# Designing a nanobody against a fungal chromo domain protein

Our target is a chromo (chromatin organization modifier) domain-containing protein from Hirsutella rhossiliensis.

Target sequence: MQGEKLWAIEAILDSKRTKQKGFQYHILWRGFDLEQATWEPLQNVVNAHIAIRDFEKHSKNKPRPTKQEVQNARLQAQQDVEESEAME

Starting nanobody, numbered sequentially along its chain: QVQLQESGGGLVQPGGSLRLSCAASGRIRSSDYLSWFRQAPGKEREFVAVAGWSSDMKFYADSVQGRFTVSRDDAKNTVYLQMNSLKPEDTAVYYCAILRGGGYRNLPDYWGQGTQVTVSA

In silico complex, binder last:
């Protein structure tokens, strides 16, 4: 195990919005090849602020999540935390 | 907080198969990444496999690619590791682990207690 950065996001490569899955980012994972990049729903990566900022700086013509999409993704993550704390 | 319990380990001959289970006592969340690690005596714990709960992400260590498969049963809140074509080098304590949060963390938040797998003639 290479210290604390296993499963880190190396870069965001692309974005898209689809009817069935909503907003997604195309994620390059550290230590894996470009062909292994995956499309991740916003809620899974909404807090990857540095990667998101870098992608937006270099990809002006790609979709960005709306304020509502970001809020919904963060609320979903917050609900999971609140349920976990309540079980304590 | 979630507790993880591995099961399904044991003694098996080279070439054999085992299926490990990891049952979660708390809720598995849509943003979780579920992973397997292993630790042989005298060695550091090493990555084996990872899968996203709500994504298509699946990765395997090179040493197990093509032989091990991660799957899950949502109704049972359980993750499985199917291990085929086992080799003596696969002998280790196997741990399941959860990375929780927004998917950007690089260390598991929760670990199981481990289950022993021994591959020997």
């Amino acid at each position: 195990m290479q210290g604390e950065k296993l499963w880190a996001i190396e870069a965001i490569l692309d974005s898209k919005r689809t009817k069935q899955k909503g907003f997604q980012y195309h994620i390059l994972w550290r230590g894996f090849d470009l062909e292994q990049a995956t499309w991740e729903p916003l809620q899974n990566v909404v807090n990857a602020h540095i990667a998101i900022r870098d992608f937006e700086k270099h990809s002006k013509n790609k979709p960005r999540p709306t304020k509502q999409e970001v809020q919904n993704a963060r609320l979903q993550a917050q609900q999971d935390v609140e349920e976990s704390e309540a079980m304590e | 907080q979630v507790q993880l319990q591995e099961s399904g380990g044991g003694l098996v001959q080279p070439g054999g198969s085992l299926r490990l289970s990891c049952a979660a006592s708390g809720r598995i969340r849509s943003s979780d990444y579920l992973s397997w690690f292993r630790q042989a005596p005298g060695k550091e714990r090493e990555f084996v496999a990872v899968a996203g709960w709500s994504s298509d992400m699946k990765f395997y260590a090179d040493s197990v690619q093509g032989r091990f498969t991660v799957s899950r049963d949502d109704a049972k809140n359980t993750v499985y590791l199917q291990m085929n074509s086992l080799k003596p080098e696969d002998t280790a304590v196997y741990y399941c682990a959860i990375l929780r949060g927004g998917g950007y963390r690089n260390l598991p938040d929760y670990w199981g207690q481990g289950t022993q797998v021994t591959v020997s003639a």

Every structure here is computed, and every effect on binding reflects how a prediction model rates the interface, with nothing measured.

## CDR1 and CDR2 around the target's E40

We begin in the nanobody's CDR2 with S55→T/D56→I, which is predicted to weaken binding. In the starting design, S55 hydrogen-bonds to the target's E40, while D56 only grazes its K21. Threonine keeps the hydroxyl, but both new residues branch close to the backbone and may crowd the loop. The model cannot place this variant reliably, so the start remains our incumbent, the design to beat.

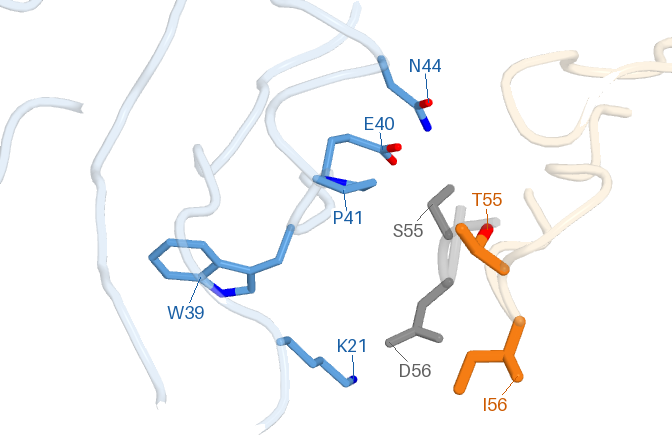
S55→T/D56→I near the target's K21, W39 and E40, with old side chains gray, new ones orange and target residues blue. Throughout, dashed lines are the polar contacts of just the one model drawn; the text goes by what most predictions agree on, which may be fewer bonds.

Next comes S31→L/R100→H, pairing CDR1 with CDR3, and we expect a weaker binder. S31 lies at the fringe of the target's Q43, N44 and D80, and R100 just reaches its S84. A greasy leucine may suit those polar neighbors poorly, but with no dependable structure for the variant, such faint contacts explain little.

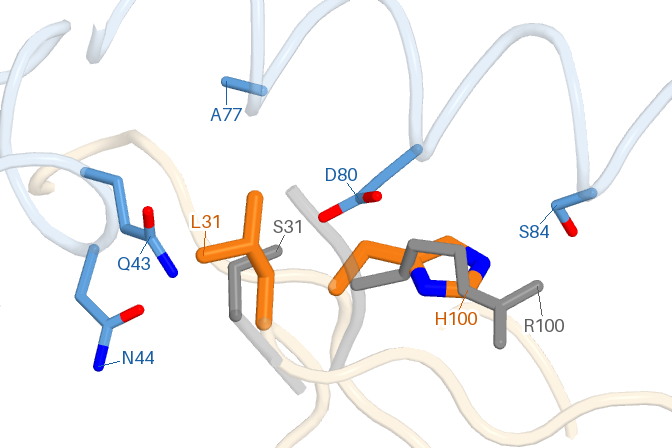
S31→L/R100→H with the target's Q43, N44, D80 and S84.

Within CDR1, S30→P/Y33→H is predicted to weaken binding. S30 hydrogen-bonds to the target's Q43, and Y33 rests against W29, E40 and N44, hydrogen-bonding to the latter two. Proline has no hydroxyl and histidine lacks tyrosine's reach, so both polar links are at risk. The variant's position on the target is uncertain.

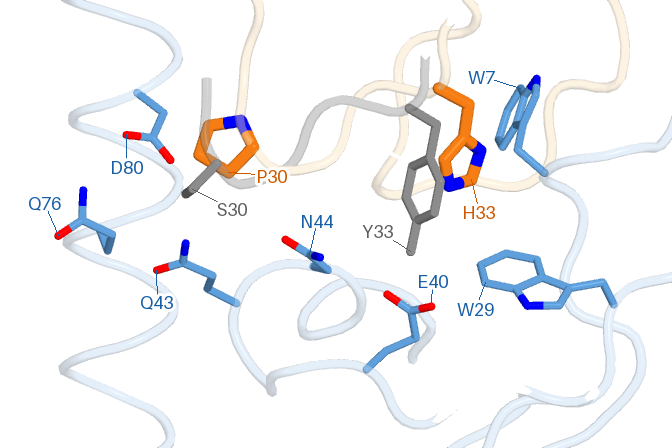
S30→P/Y33→H among the target's W29, E40, Q43 and N44.

S30→E/D56→Y/L99→Y touches all three loops and is expected to be a weaker binder. It replaces the serine that bonds to the target's Q43, the aspartate near K21 and the leucine lying against W7. Each side chain grows, so crowding is plausible, though no reliable complex emerges to show where.

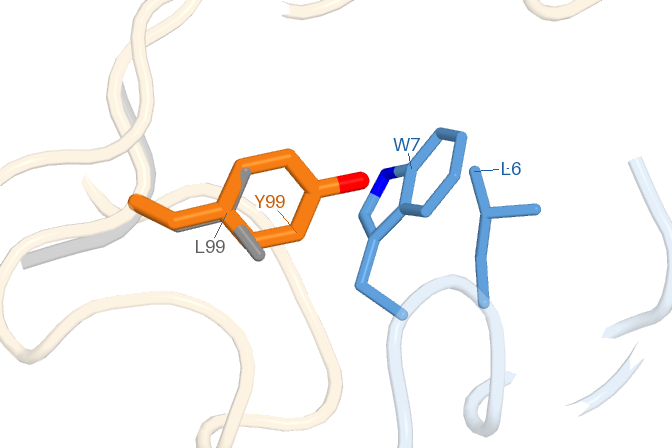
L99→Y near the target's L6 and W7, with the variant laid onto the earlier design's pose.

## CDR3 beside the target's W7 and N44

Now take L99→V/G103→L, both in CDR3. This pair is predicted to strengthen binding. The shorter V99 gives up steady contact with the target's W7. At 103, glycine's backbone hydrogen bond to N44 gives way to a leucine nestled against the target's I9, N44 and V45, plausibly burying more hydrophobic surface.

The whole nanobody shifts as well. Its S54 gains contacts with the target's K21 and P41, and its D56 settles against T38, while Q1, R29 and F59 lose some contacts. We cannot divide the credit between the mutations, and both go forward in the new incumbent.

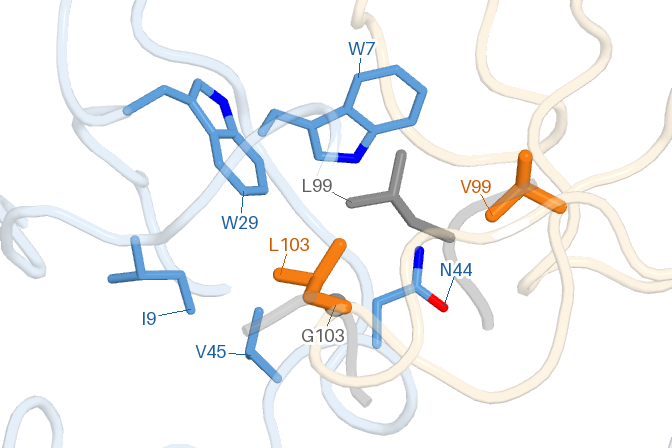
L99→V/G103→L with the target's W7, I9, N44 and V45.

On that background, V99→L/Y104→K is predicted to weaken binding sharply. It restores leucine at 99, where valine has no steady partner, and removes a ring that leans on the target's N47. The model finds no convincing placement, leaving either mutation a possible cause.

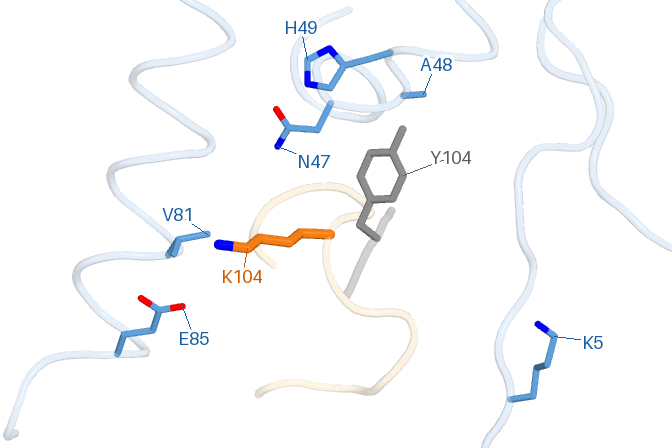
Y104→K near the target's K5, N47, A48 and H49.

With V99→L/R105→S, we expect a much weaker binder, again without a trustworthy structure. R105 only brushes the target's K5 and S84, so there is little direct contact to lose. The mutation shared with the previous variant is V99→L. Perhaps the leucine that the starting design accommodates no longer fits once 103 is also leucine.

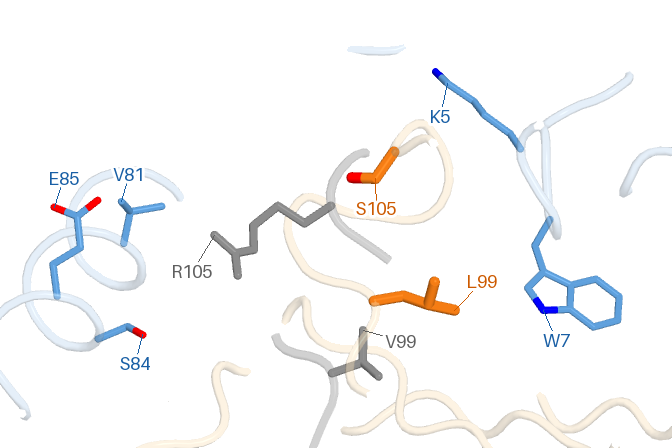
V99→L/R105→S with the target's K5, W7 and S84.

For D56→R/R100→Q/L103→W, the prediction is far weaker binding. In the incumbent, D56 lies along a target strand, touching T38 and hydrogen-bonding to the backbone of W39, while R100 lies against the acidic D80. The variant reverses one charge, removes another and puts a bulky ring where leucine fits against I9, N44 and V45. Any of these could explain why it has no settled pose.

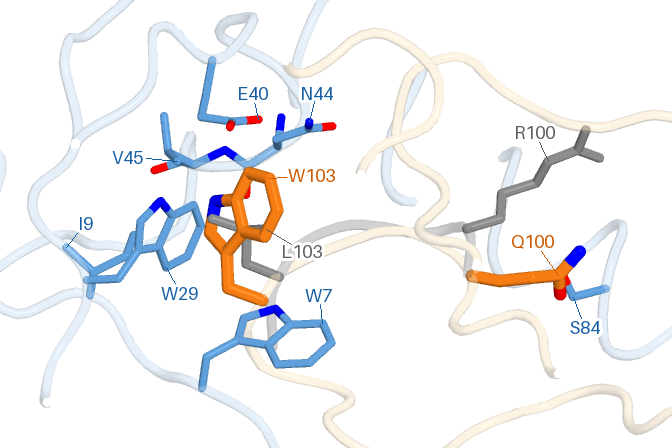
R100→Q/L103→W with the target's I9, N44, V45 and S84.

## Y33 and the surrounding rim

Y33→E/Y104→H is expected to be a much weaker binder. The nanobody's Y33 now sits against the target's W7, still hydrogen-bonding to E40 and N44, and Y104 meets N47. The new arrangement is unresolved, but glutamate at 33 would remove the ring and bring a negative charge toward E40.

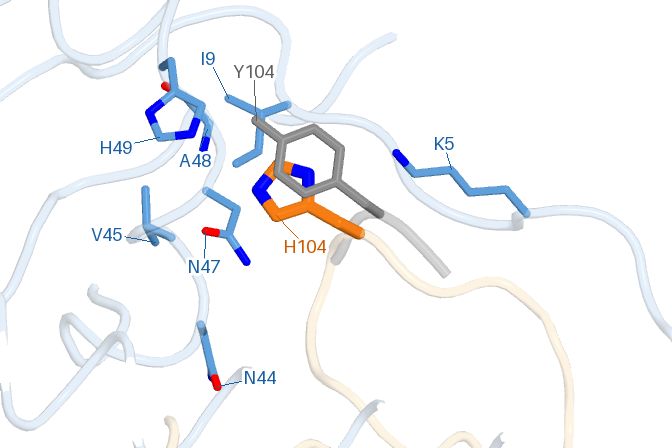
Y104→H near the target's N44, V45, N47 and H49.

Y33→D/N106→Q is predicted to weaken binding substantially, and it too yields no reliable complex. Aspartate poses the same likely charge problem, with less reach. N106 touches the target's K5 and W7 and hydrogen-bonds to the W7 backbone, a geometry the longer glutamine may miss. Histidine, glutamate and aspartate at 33 all point to a need for tyrosine, although none is tested alone.

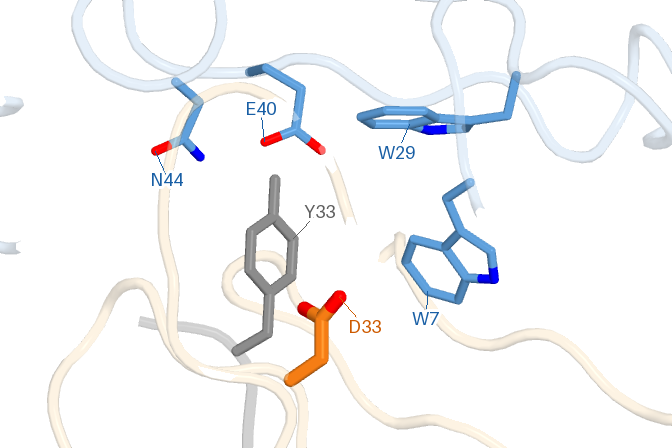
Y33→D with the target's W7, W29, E40 and N44.

Consider S30→T/S55→T, which adds a methyl group to each serine. We expect a weaker binder. S30 now only skims the target's P41, whereas S55 still hydrogen-bonds to E40. That makes 55 the likelier sensitive site, but the variant's pose is too uncertain to check.

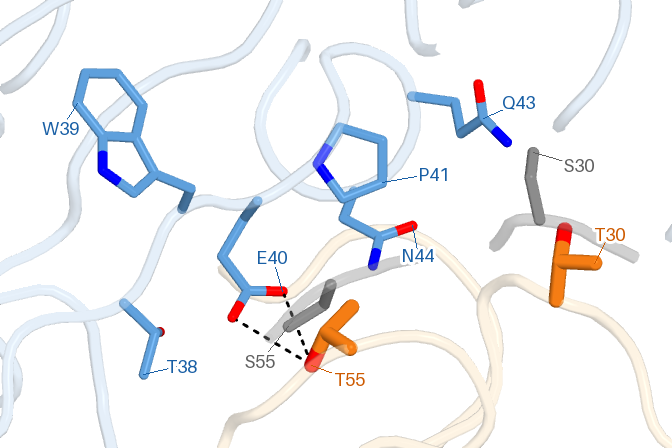
S30→T/S55→T with the target's E40, P41, Q43 and N44.

Turning to F59→Y/L103→M/Y104→S, we get a prediction of weaker binding. F59, in CDR2, nestles against the target's W29, F32 and T38, where an added hydroxyl might lack a partner. Methionine is floppier than the leucine beside I9 and V45, and serine offers N47 little surface. The model cannot seat this variant with confidence, so these remain possibilities.

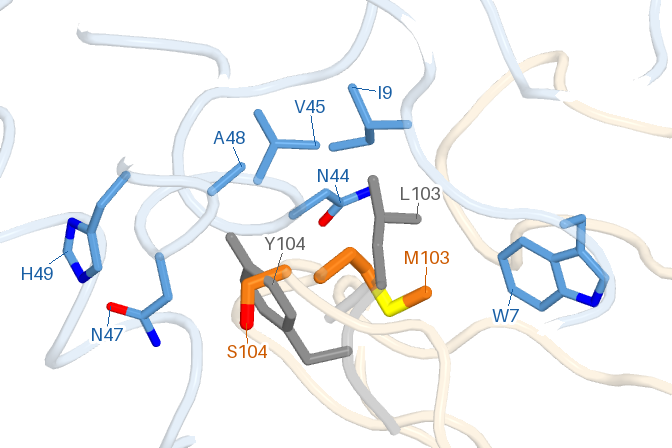
L103→M/Y104→S with the target's I9, N44, V45 and N47.

S30→D/Y104→K is predicted to strengthen binding. The mutated residues do little directly: D30 just reaches the target's P41 and N44, and K104 has no steady partner after the tyrosine's contact with N47 goes. Next door, however, the nanobody's R105 gains a hydrogen bond to S84 and a salt bridge to E88, while F59 loses T38. The benefit may therefore be indirect.

Recall that Y104→K fares badly alongside V99→L, which adds to our suspicion of that leucine. Both D30 and K104 enter the incumbent.

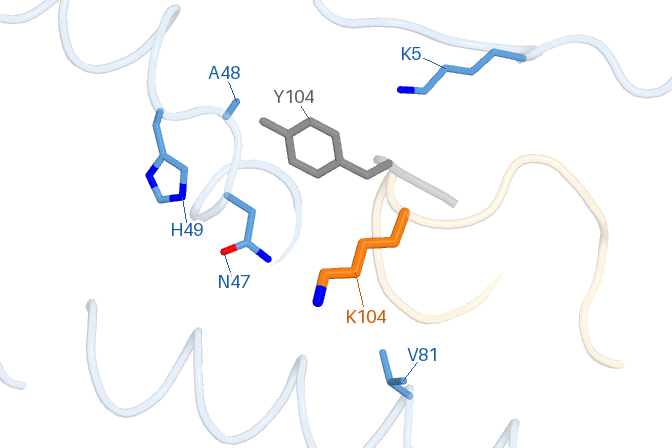
Y104→K with the target's K5, N47, H49 and V81.

## The target's aromatic patch and C-terminal helix

Staying in CDR3, K104→W/N106→T is expected to give a weaker binder. The large tryptophan makes only glancing contact with the target's W7, and position 106 trades contact with K5 for E4. The nanobody's R105 also loses its salt bridge to E88, a loss the new ring apparently does not repay.

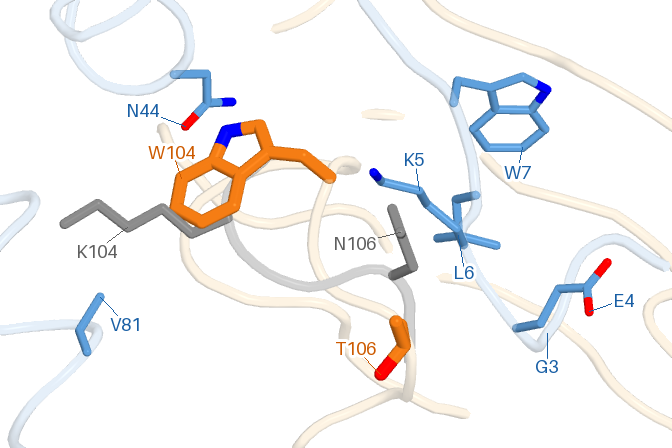
K104→W/N106→T with the target's E4, K5 and W7.

V50→L/D56→Q/Y110→F is predicted to weaken binding greatly. The nanobody's V50 touches the target's W7, D56 holds the strand at T38 and W39, and Y110 lies on M87. Leucine could crowd W7, or glutamine could disrupt the hydrogen bonds to the W39 backbone. No credible pose is available to distinguish these ideas.

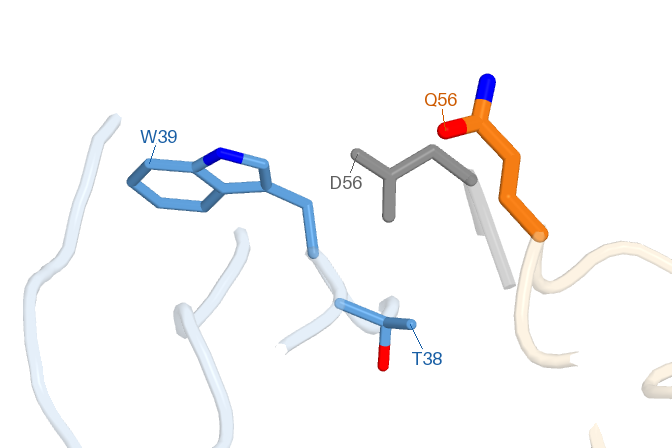
D56→Q beside the target's T38 and W39.

Now F59→W/G102→H/D109→Y enlarges three residues, and we expect a stronger binder. G102 merely grazes the target's N44, but H102 reaches its C-terminal helix, resting on A77 and D80 and hydrogen-bonding to D80. D109 hydrogen-bonds to S84, whereas Y109 lies across S84 and M87 and bonds to the backbone of E83 and S84. Removing a negative charge near this acidic helix may also help.

W59 keeps the target's W29 and F32 but gives up W7 and Q36, and R105 loses its bonds to S84 and E88. The broader grip on the helix is a plausible explanation, though no mutation is isolated. All three join the incumbent.

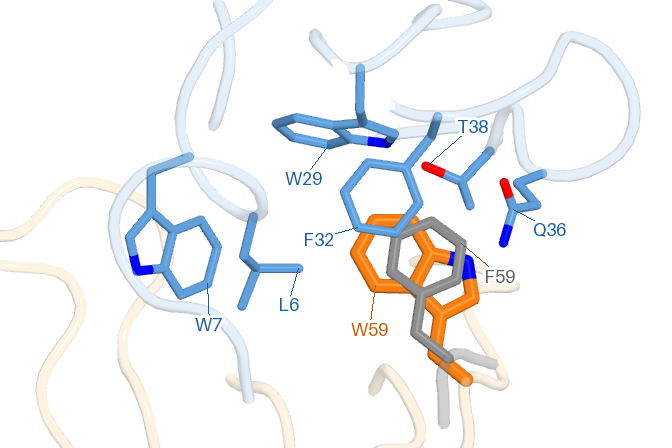
F59→W with the target's W7, W29, F32 and Q36.

S55→T/G101→S is predicted to be a much weaker binder. T55 still touches the target's E40, but the serine's hydrogen bond is gone, and S101, like the glycine, makes only slight contact. The nanobody's S54 loses P41, D56 loses its backbone pairing with W39, and R29 loses a salt bridge to E83. Y33 gains contact with N44, apparently too little to compensate. A methyl group that disturbs CDR2 would fit every S55→T variant, although G101→S may contribute here.

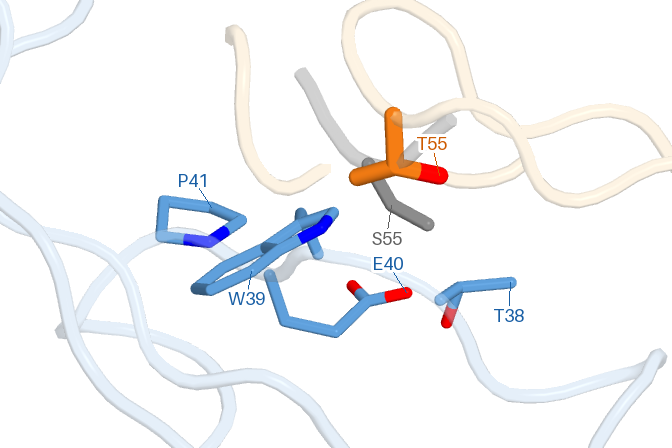
S55→T with the target's T38, W39, E40 and P41.

With V99→I/Y110→F, predicted binding is essentially unchanged. V99 touches the target's W7 in this incumbent, and isoleucine does likewise. Phenylalanine keeps the contact with M87, suggesting that the hydroxyl at 110 is dispensable. The nanobody's F47 picks up Q2 and its W59 bonds to the backbone of Q36, without a clear net benefit, so the incumbent stays.

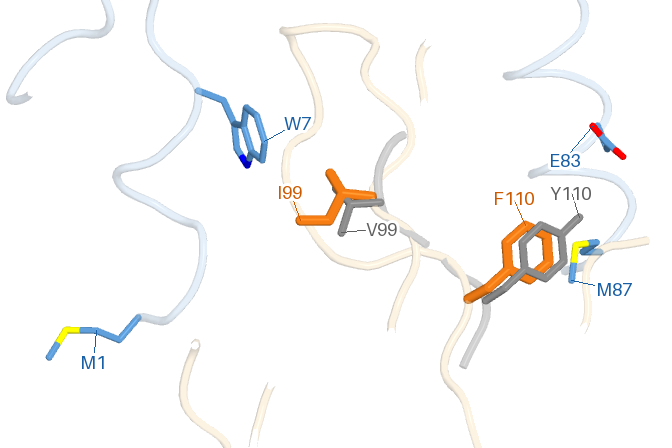
V99→I/Y110→F with the target's W7 and M87.

## The whole interface

The best design overall carries S30→D/F59→W/L99→V/G102→H/G103→L/Y104→K/D109→Y. Its interface is modelled with confidence, and it is expected to be a far stronger binder than the start.

Final nanobody: QVQLQESGGGLVQPGGSLRLSCAASGRIRDSDYLSWFRQAPGKEREFVAVAGWSSDMKWYADSVQGRFTVSRDDAKNTVYLQMNSLKPEDTAVYYCAIVRGHLKRNLPYYWGQGTQVTVSA

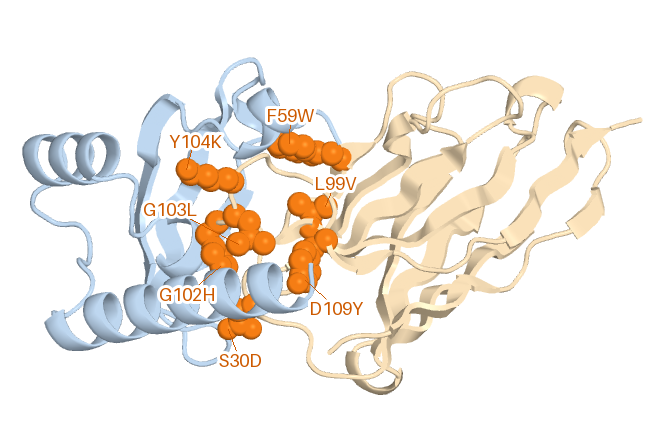
The final complex, with the target pale blue, the nanobody pale orange and side chains that differ from the start as orange spheres.

So what does this target want? Bearing in mind that the mutations always come in groups, the predictions favor a binder that grips three neighboring surfaces.

On the target's aromatic patch of W7, W29 and F32, they favor hydrophobic contact: the nanobody's M57 against W29, a ring at 59, and valine or isoleucine at 99. The nanobody's Y33 links this patch to the target's E40 and N44, a job suited to a ring with a hydroxyl at its tip.

Along the target's T38 to P41 strand, they favor short polar side chains in CDR2, with S55 hydrogen-bonding to E40 and D56 to the backbone of W39.

On the acidic C-terminal helix, they favor positive charges and rings. The nanobody's R29 and R100 form salt bridges with E83, R29 and H102 engage D80, and Y109 and an aromatic residue at 110 cover M87. Leucine suits 103, where it meets the target's V81 in the final model.

The predictions argue against acidic or shorter replacements for Y33, threonine at 55, larger residues at 56, and leucine at 99 when 103 is also leucine. Even a single added methyl group deserves caution where the binder's hydrogen bonds depend on a close fit.